Designing a minibinder against an ArsR family regulator

The surface our binder covers is mostly helical and largely hydrophobic, with charged side chains along its edges. It belongs to an ArsR family transcriptional regulator from Betaproteobacteria, and we approach it with an 80-residue, three-helix minibinder.

Target sequence: MDKLWSDKEIEQTAYRFKAVAHPLRLAIVCLLADGERSVGDICEAVGTTQPNITQHLLVLHNQKLLKSRKEINRVYYAINDRRLTEIIGMLQGIYCA

Starting binder: MKKETKEEKKKKFREFLEFVKEVAKRALKVGIEKGKKEALAAGAALGVLAWIFYQDDDEFFEELKKLLKELKELRKELKN

Predicted structure:
Amino acid sequence: MDKLWSDKEIEQTAYRFKAVAHPLRLAIVCLLADGERSVGDICEAVGTTQPNITQHLLVLHNQKLLKSRKEINRVYYAINDRRLTEIIGMLQGIYCA
Amino acid sequence: MKKETKEEKKKKFREFLEFVKEVAKRALKVGIEKGKKEALAAGAALGVLAWIFYQDDDEFFEELKKLLKELKELRKELKN
């Protein structure tokens, strides 16, 4: 019997699921559905410590859910894909509002 | 070497969509009715997961949006 999903596909999907299935990381993703924000702005909006928010942002970035760019003294994060942004916006209206 | 036909691939994504729909409905009901933030987070994560599996497929994108509209209507019913 052929598997529906390869082992690698299952593993990668599980890591991405874990990256989003966390209340704080979901809050970050919902916030970024409105557009790019600096780390400082995300920290203030979510209401947590900067080391904590930085750790969560790194997790999301490593799973390719976010992209980042650096300016001289600031790091900005945004959703990586415009279709993902649209899906997140709809999910935000269902699960976050 | 034979690839999956377009019909076999379409059947697989419809089965995946049905699975996603049932789990997403349950996550929403539990999250709203029992106040479980973890269930709401899991439902939202499942929506992202569904997109990741088929992100190159325009038809899947449209079907996922239809499912999300159904979930929005369910939310309205649960909030009554």

All structures and binding effects here are computed, and only experiments could confirm them. Every mutation is in the binder, and each design is compared with the working design, the best so far.

We begin with L28->R, I52->Y and L64->K, which together are predicted to be harmful. Originally, L28 lies against target I94 and Y95, I52 against target R16, and L64 against target I87. The variant has no reliable placement, so its contacts are unknown, but putting charges on hydrophobic partners is a plausible cost.

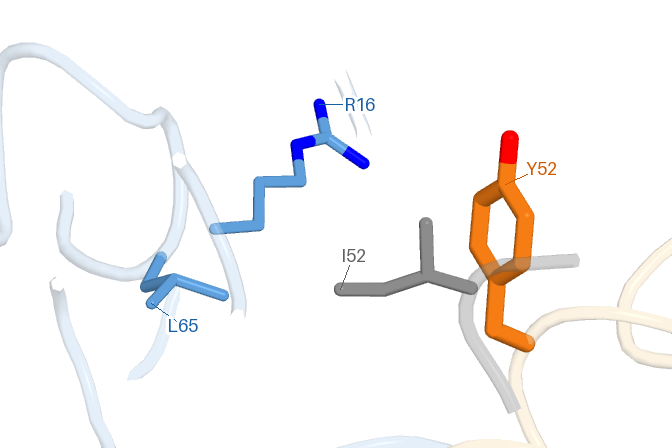
I52->Y near target R16 and L65, with the variant laid onto the earlier pose; old side chains are gray, new ones orange and target residues blue. Each close-up shows one of several predicted models, with close polar atoms joined by dashes; the description keeps to bonds found in a majority of the models.

Next, L68->Y and R75->I are expected to hurt. Both sit in helix 3, where L68 nestles among target I87, M90, L91 and I94, and R75 hydrogen-bonds to the backbone of target I94 and A97. The new pose is uncertain, though tyrosine may crowd its site and isoleucine's side chain cannot make those bonds.

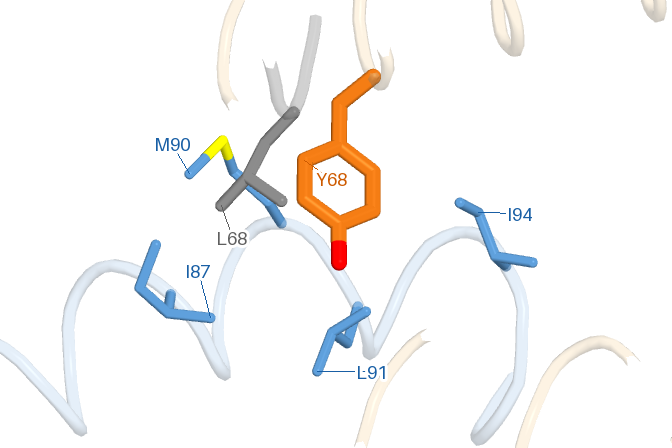
L68->Y with target I87, M90, L91 and I94.

With D57->T, F61->I and K65->I, predicted affinity decreases. Loop residue D57 has no lasting contact, but F61 rests on target R83 and I87, and K65 forms a salt bridge with target E86. Again the placement is unclear; giving up the ring and the charge could both matter.

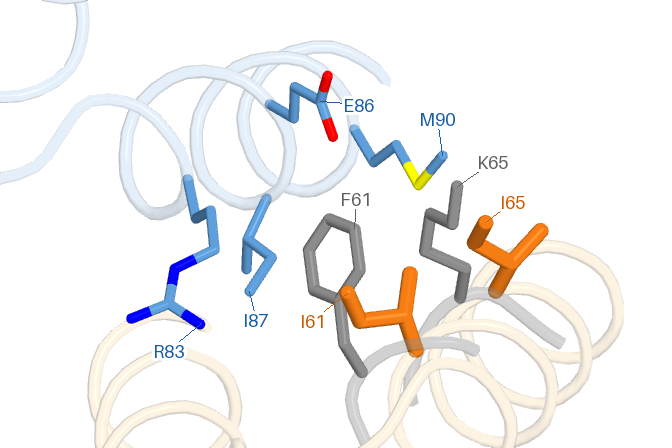
F61->I and K65->I with target R83, E86, I87 and M90.

The combination A44->R, I52->V and L71->Q is predicted to be damaging. A44 in helix 2 faces target L26 and Y95, I52 meets target R16, and L71 meets target I94. No trustworthy pose emerges, but a long, charged arginine seems poorly suited to alanine's hydrophobic niche.

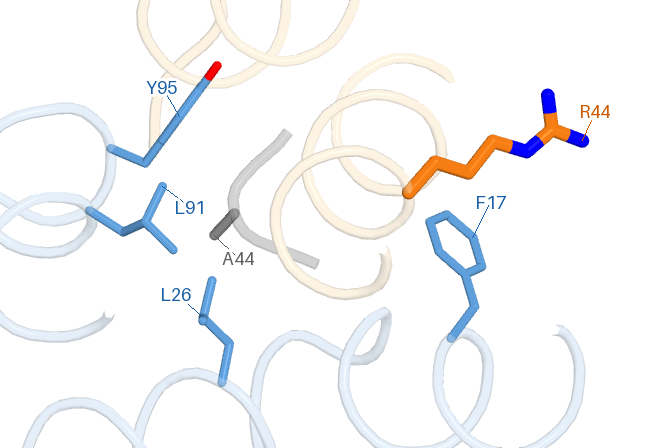
A44->R near target F17, L26, L91 and Y95, with the variant laid onto the earlier pose.

A41->I with D58->W is expected to hurt. A41 touches target L26, and D58 pairs with target R83. Tryptophan cannot keep that salt bridge, although without a dependable pose this is only a possible cause. We still hold the starting sequence.

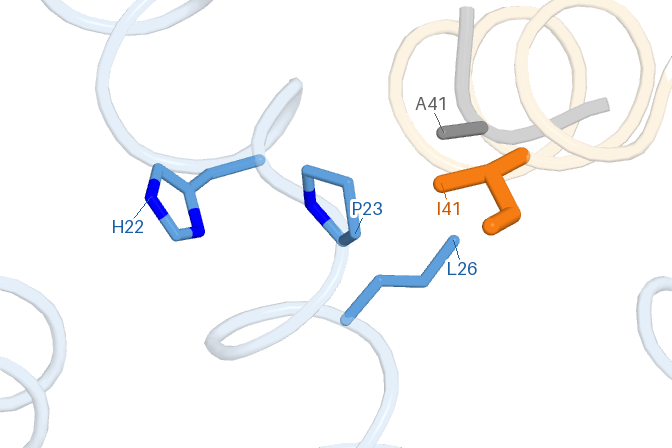
A41->I with target H22, P23 and L26.

Now take L46->A, W51->Y and D57->S, which are predicted to be helpful. In helix 2, Y51 keeps tryptophan's contacts with target R83, L84 and I87, and adds a hydrogen bond to target D81. A ring with a hydroxyl seems to suit this half-polar site. Position 46 only grazes target F17 either way, and S57 now brushes target R83. All three mutations enter the working design.

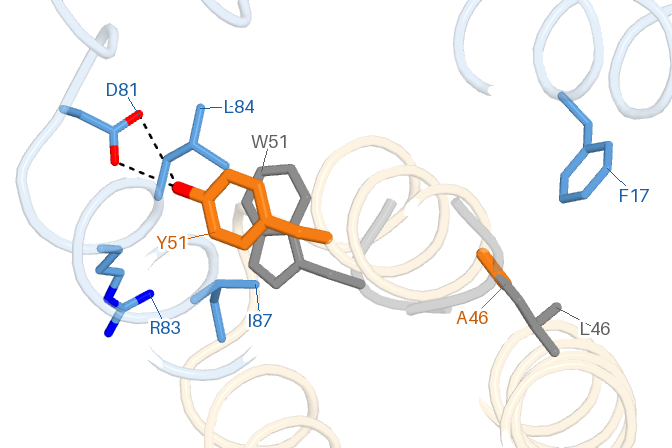
W51->Y and L46->A with target F17, D81, R83, L84 and I87.

With G47->I, V48->L and I52->L, all in helix 2, predicted affinity increases greatly. Glycine hardly reaches the target, whereas I47 lies against target L91 and Y95. L48 trades target V20 for I88 and L91 while keeping target L65, and L52 shifts from target R16 to L65. Together they probably fill hydrophobic space that was empty, and we carry all three forward.

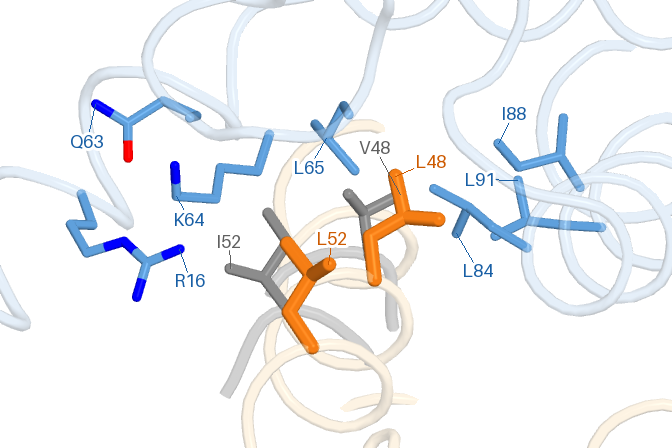
V48->L and I52->L with target R16, Q63, K64, L65, L84, I88 and L91.

L49->V and F53->R are expected to help. The smaller V49 keeps target R16 and V20 but releases target F17. R53 only skims target W5 and E9, where phenylalanine leaned on W5. Meanwhile, binder L48 regains target V20 and binder L52 reaches target R16, so helix 2 may be settling more comfortably. This pair joins the working design.

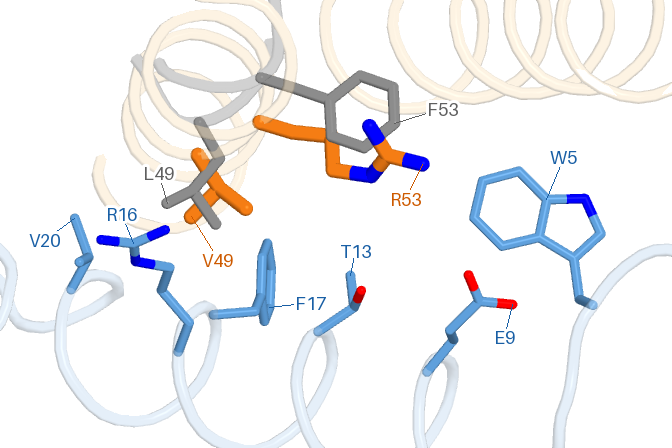
L49->V and F53->R with target W5, E9, T13, R16, F17 and V20.

For K12->Q, K65->E and L68->E, the predicted effect is severely damaging. In helix 1, Q12 gains a backbone hydrogen bond to target L4 but loses target W5 and the salt bridge to target E9. E65 abandons target E86, and E68 keeps only M90 from its cluster of target partners. Acids probably fit poorly beside a glutamate and a hydrophobic patch.

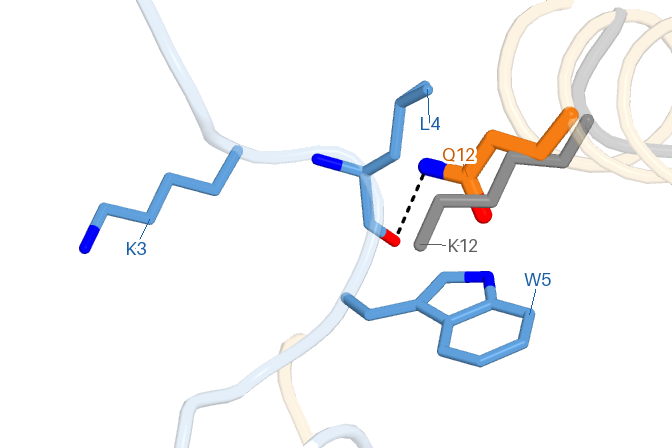
K12->Q with target K3, L4 and W5, the old binder laid onto the new pose.

K11->Y, L71->F and R75->V are predicted to be harmful. Y11 lets go of target L4, and F71 keeps target I94 but loses Y95. V75 still touches target I94, without arginine's backbone hydrogen bond or its reach to target A97. The end of helix 3 appears less well anchored.

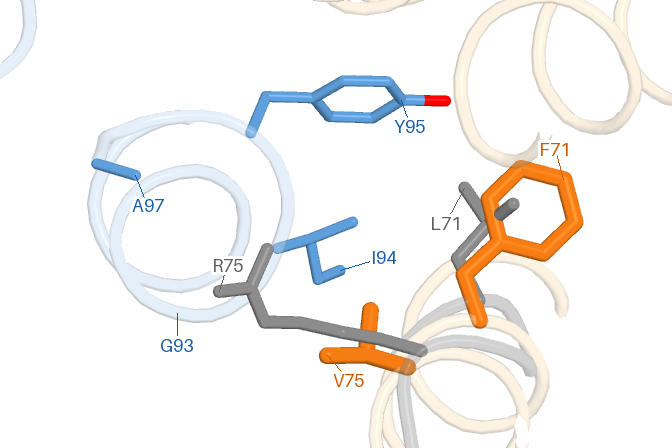
R75->V and L71->F with target G93, I94, Y95 and A97.

Predicted affinity decreases sharply with K12->H, E15->Q and A44->M. H12 reaches the backbone of target K3 but gives up the salt bridge to target E9, and Q15 loses a hydrogen bond to target W5. M44 adds target C30 and C96 to alanine's partners, yet binder K37 and A41 lose contacts nearby. Its bulk may displace helix 2, though the helix 1 losses could also be responsible.

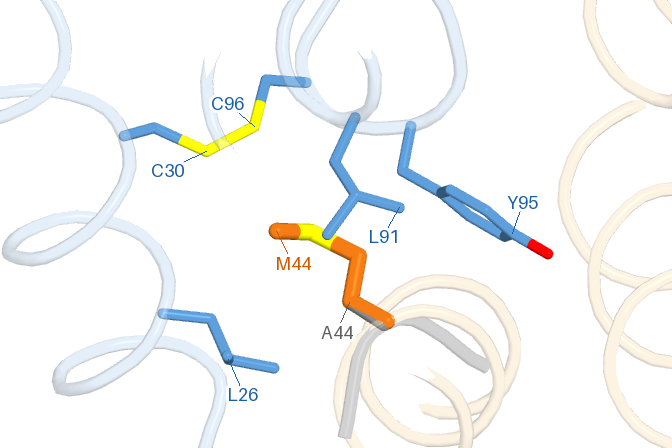
A44->M with target L26, C30, L91, Y95 and C96.

E8->Q and A45->M are expected to hurt badly. Q8 leaves target L4. A45 sits against target F17, V20 and A21, while methionine loses F17 and extends to target R25 and L26. Binder I47, L48 and L52 each lose a partner, suggesting that the longer side chain pries helix 2 away.

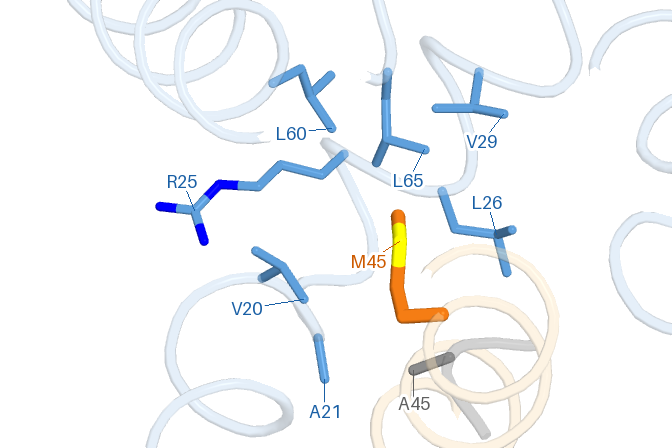
A45->M with target V20, A21, R25, L26, V29, L60 and L65.

Together, A46->M, F61->Q and K65->A are predicted to be harmful. M46 makes fuller contact with target F17, but Q61 loses target I87 and A65 cannot pair with target E86. The losses on helix 3 apparently outweigh the gain.

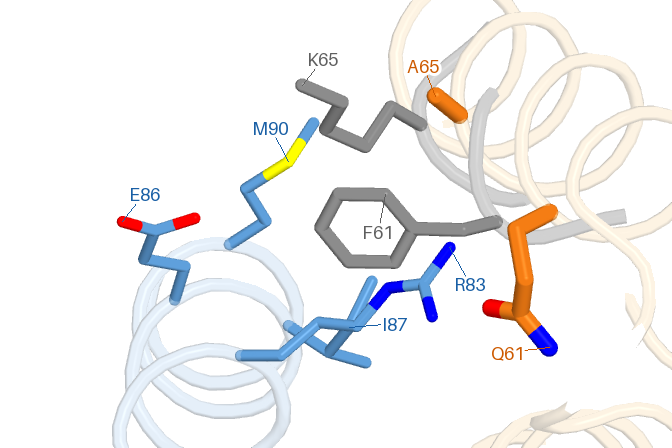
F61->Q and K65->A with target R83, E86, I87 and M90.

With K37->M, A45->L and R53->Q, we see a large decrease in predicted affinity. M37 retains target P23, and position 53 stays marginal. L45 loses target F17, while binder I47 and L48 lose target L91 and V20, respectively. This echoes methionine at 45 and again suggests crowding.

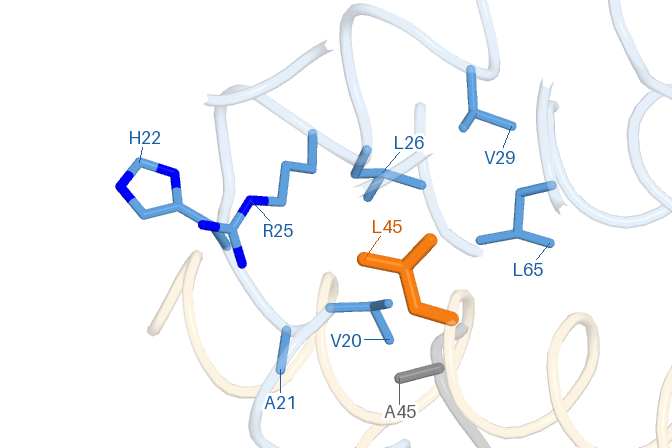
A45->L with target V20, A21, H22, R25, L26, V29 and L65.

K12->F, L71->M and K72->W are expected to hurt. M71 keeps target I94 and Y95, and W72 adds target G93 to I94. F12 still covers target L4 and W5 but cannot form the salt bridge to target E9, perhaps the relevant loss.

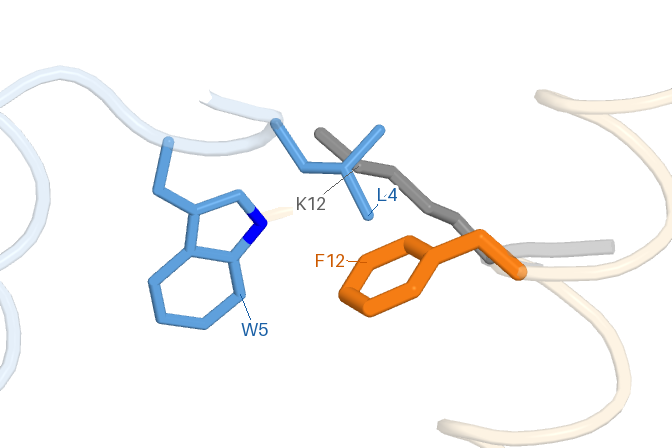
K12->F with target L4 and W5, the old binder laid onto the new pose.

E38->S and Y51->R are predicted to be harmless, with no clear gain. Position 38 remains at the fringe of target P23. R51 loses the hydrogen bond to target D81 and brings like charge near target R83, but it keeps target L84 and adds I87, which may compensate. The working design stands.

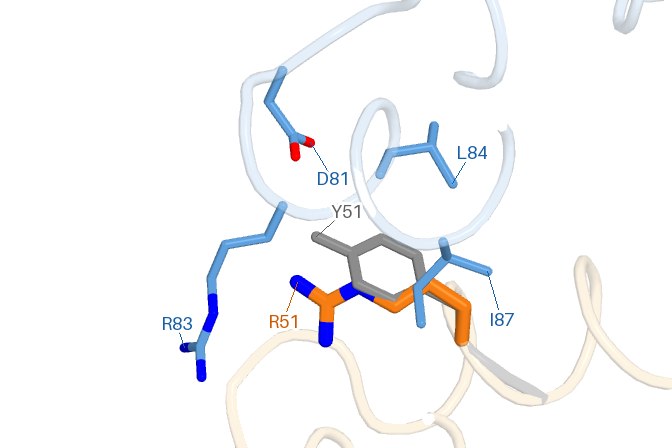
Y51->R with target D81, R83, L84 and I87.

E4->Q, A42->I and A44->S are predicted to be tolerated, leaving things about level. Q4 removes a negative charge near target E9, and I42 makes firmer contact with target F17. S44 preserves alanine's contacts with target L26, L91 and Y95, presumably because it is nearly as small. None is carried forward.

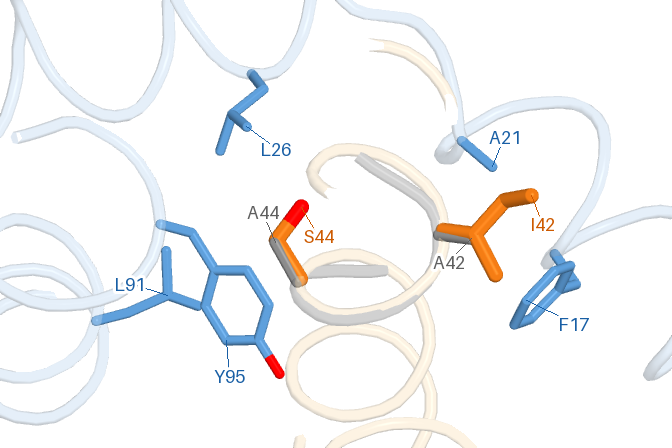
A44->S and A42->I with target F17, A21, L26, L91 and Y95.

The set L28->V, A46->L and L52->M is predicted to be very damaging. The shorter V28 loses target I94, M52 loses target K64, and L46 scarcely meets target F17. Binder K37 and A41 also slip from the target's A21 to P23 loop region. These modest changes do not fully explain so large a drop.

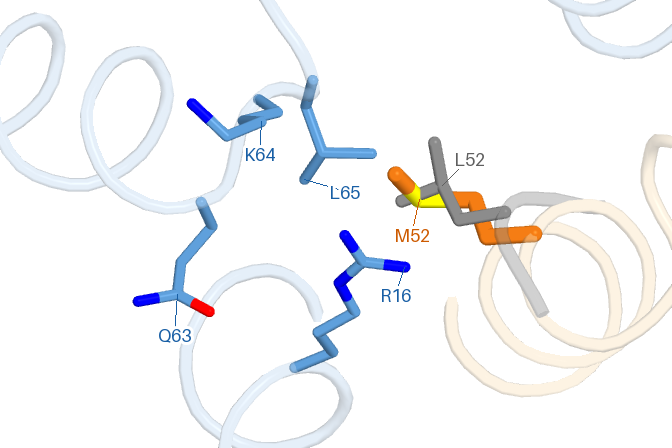
L52->M with target R16, Q63, K64 and L65.

With A24->V, A45->K and R53->M, predicted affinity decreases steeply. V24 loses the backbone hydrogen bond to target Y95, while M53 gains contact with target W5. K45 keeps only target F17, and binder A41 leaves target A21 and H22. Once more, a large side chain at 45 may be unseating the helix.

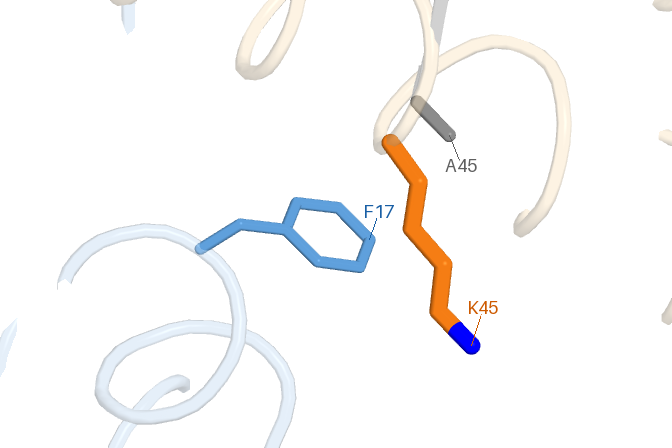
A45->K with target F17, the old binder laid onto the new pose.

The best design overall therefore carries L46->A, G47->I, V48->L, L49->V, W51->Y, I52->L, F53->R and D57->S. Its modelled interface is confident, and it is predicted to be far better than the start.

Final binder: MKKETKEEKKKKFREFLEFVKEVAKRALKVGIEKGKKEALAAGAAAILVAYLRYQDSDEFFEELKKLLKELKELRKELKN

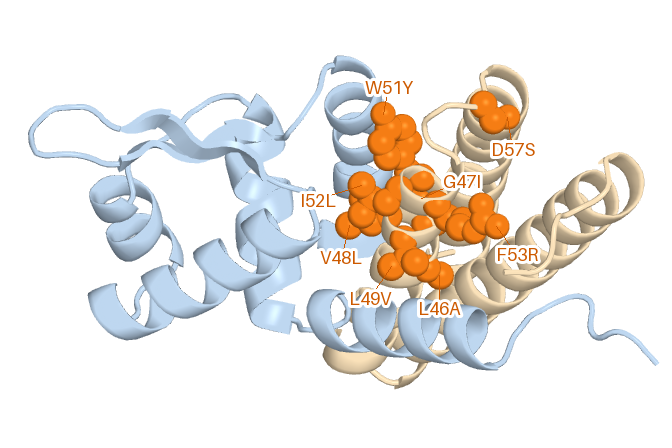
The whole final complex, with the target pale blue, the binder pale orange and side chains that differ from the start as orange spheres.

So what does this target want? Since the mutations come in groups, single positions are read by inference. The predictions favor a closely fitted hydrophobic helix 2, with I47, L48 and L52 covering target L65, I88, L91 and Y95, and V49 beside target V20. They favor small residues where that helix runs closest: alanine at binder 45, and alanine or serine at 44. Binder 51 accepts tyrosine or arginine near target D81 and R83.

Around this core, the predictions favor keeping binder L28, F61, L68 and L71 against the target's hydrophobic stretch from I87 to Y95. At the rim, they favor binder K12, D58 and K65 opposite target E9, R83 and E86, and binder R75 reaching the backbone of target I94. They argue against bulk at 44 or 45, charges in the hydrophobic patch, and trading those salt bridges for extra hydrophobic surface.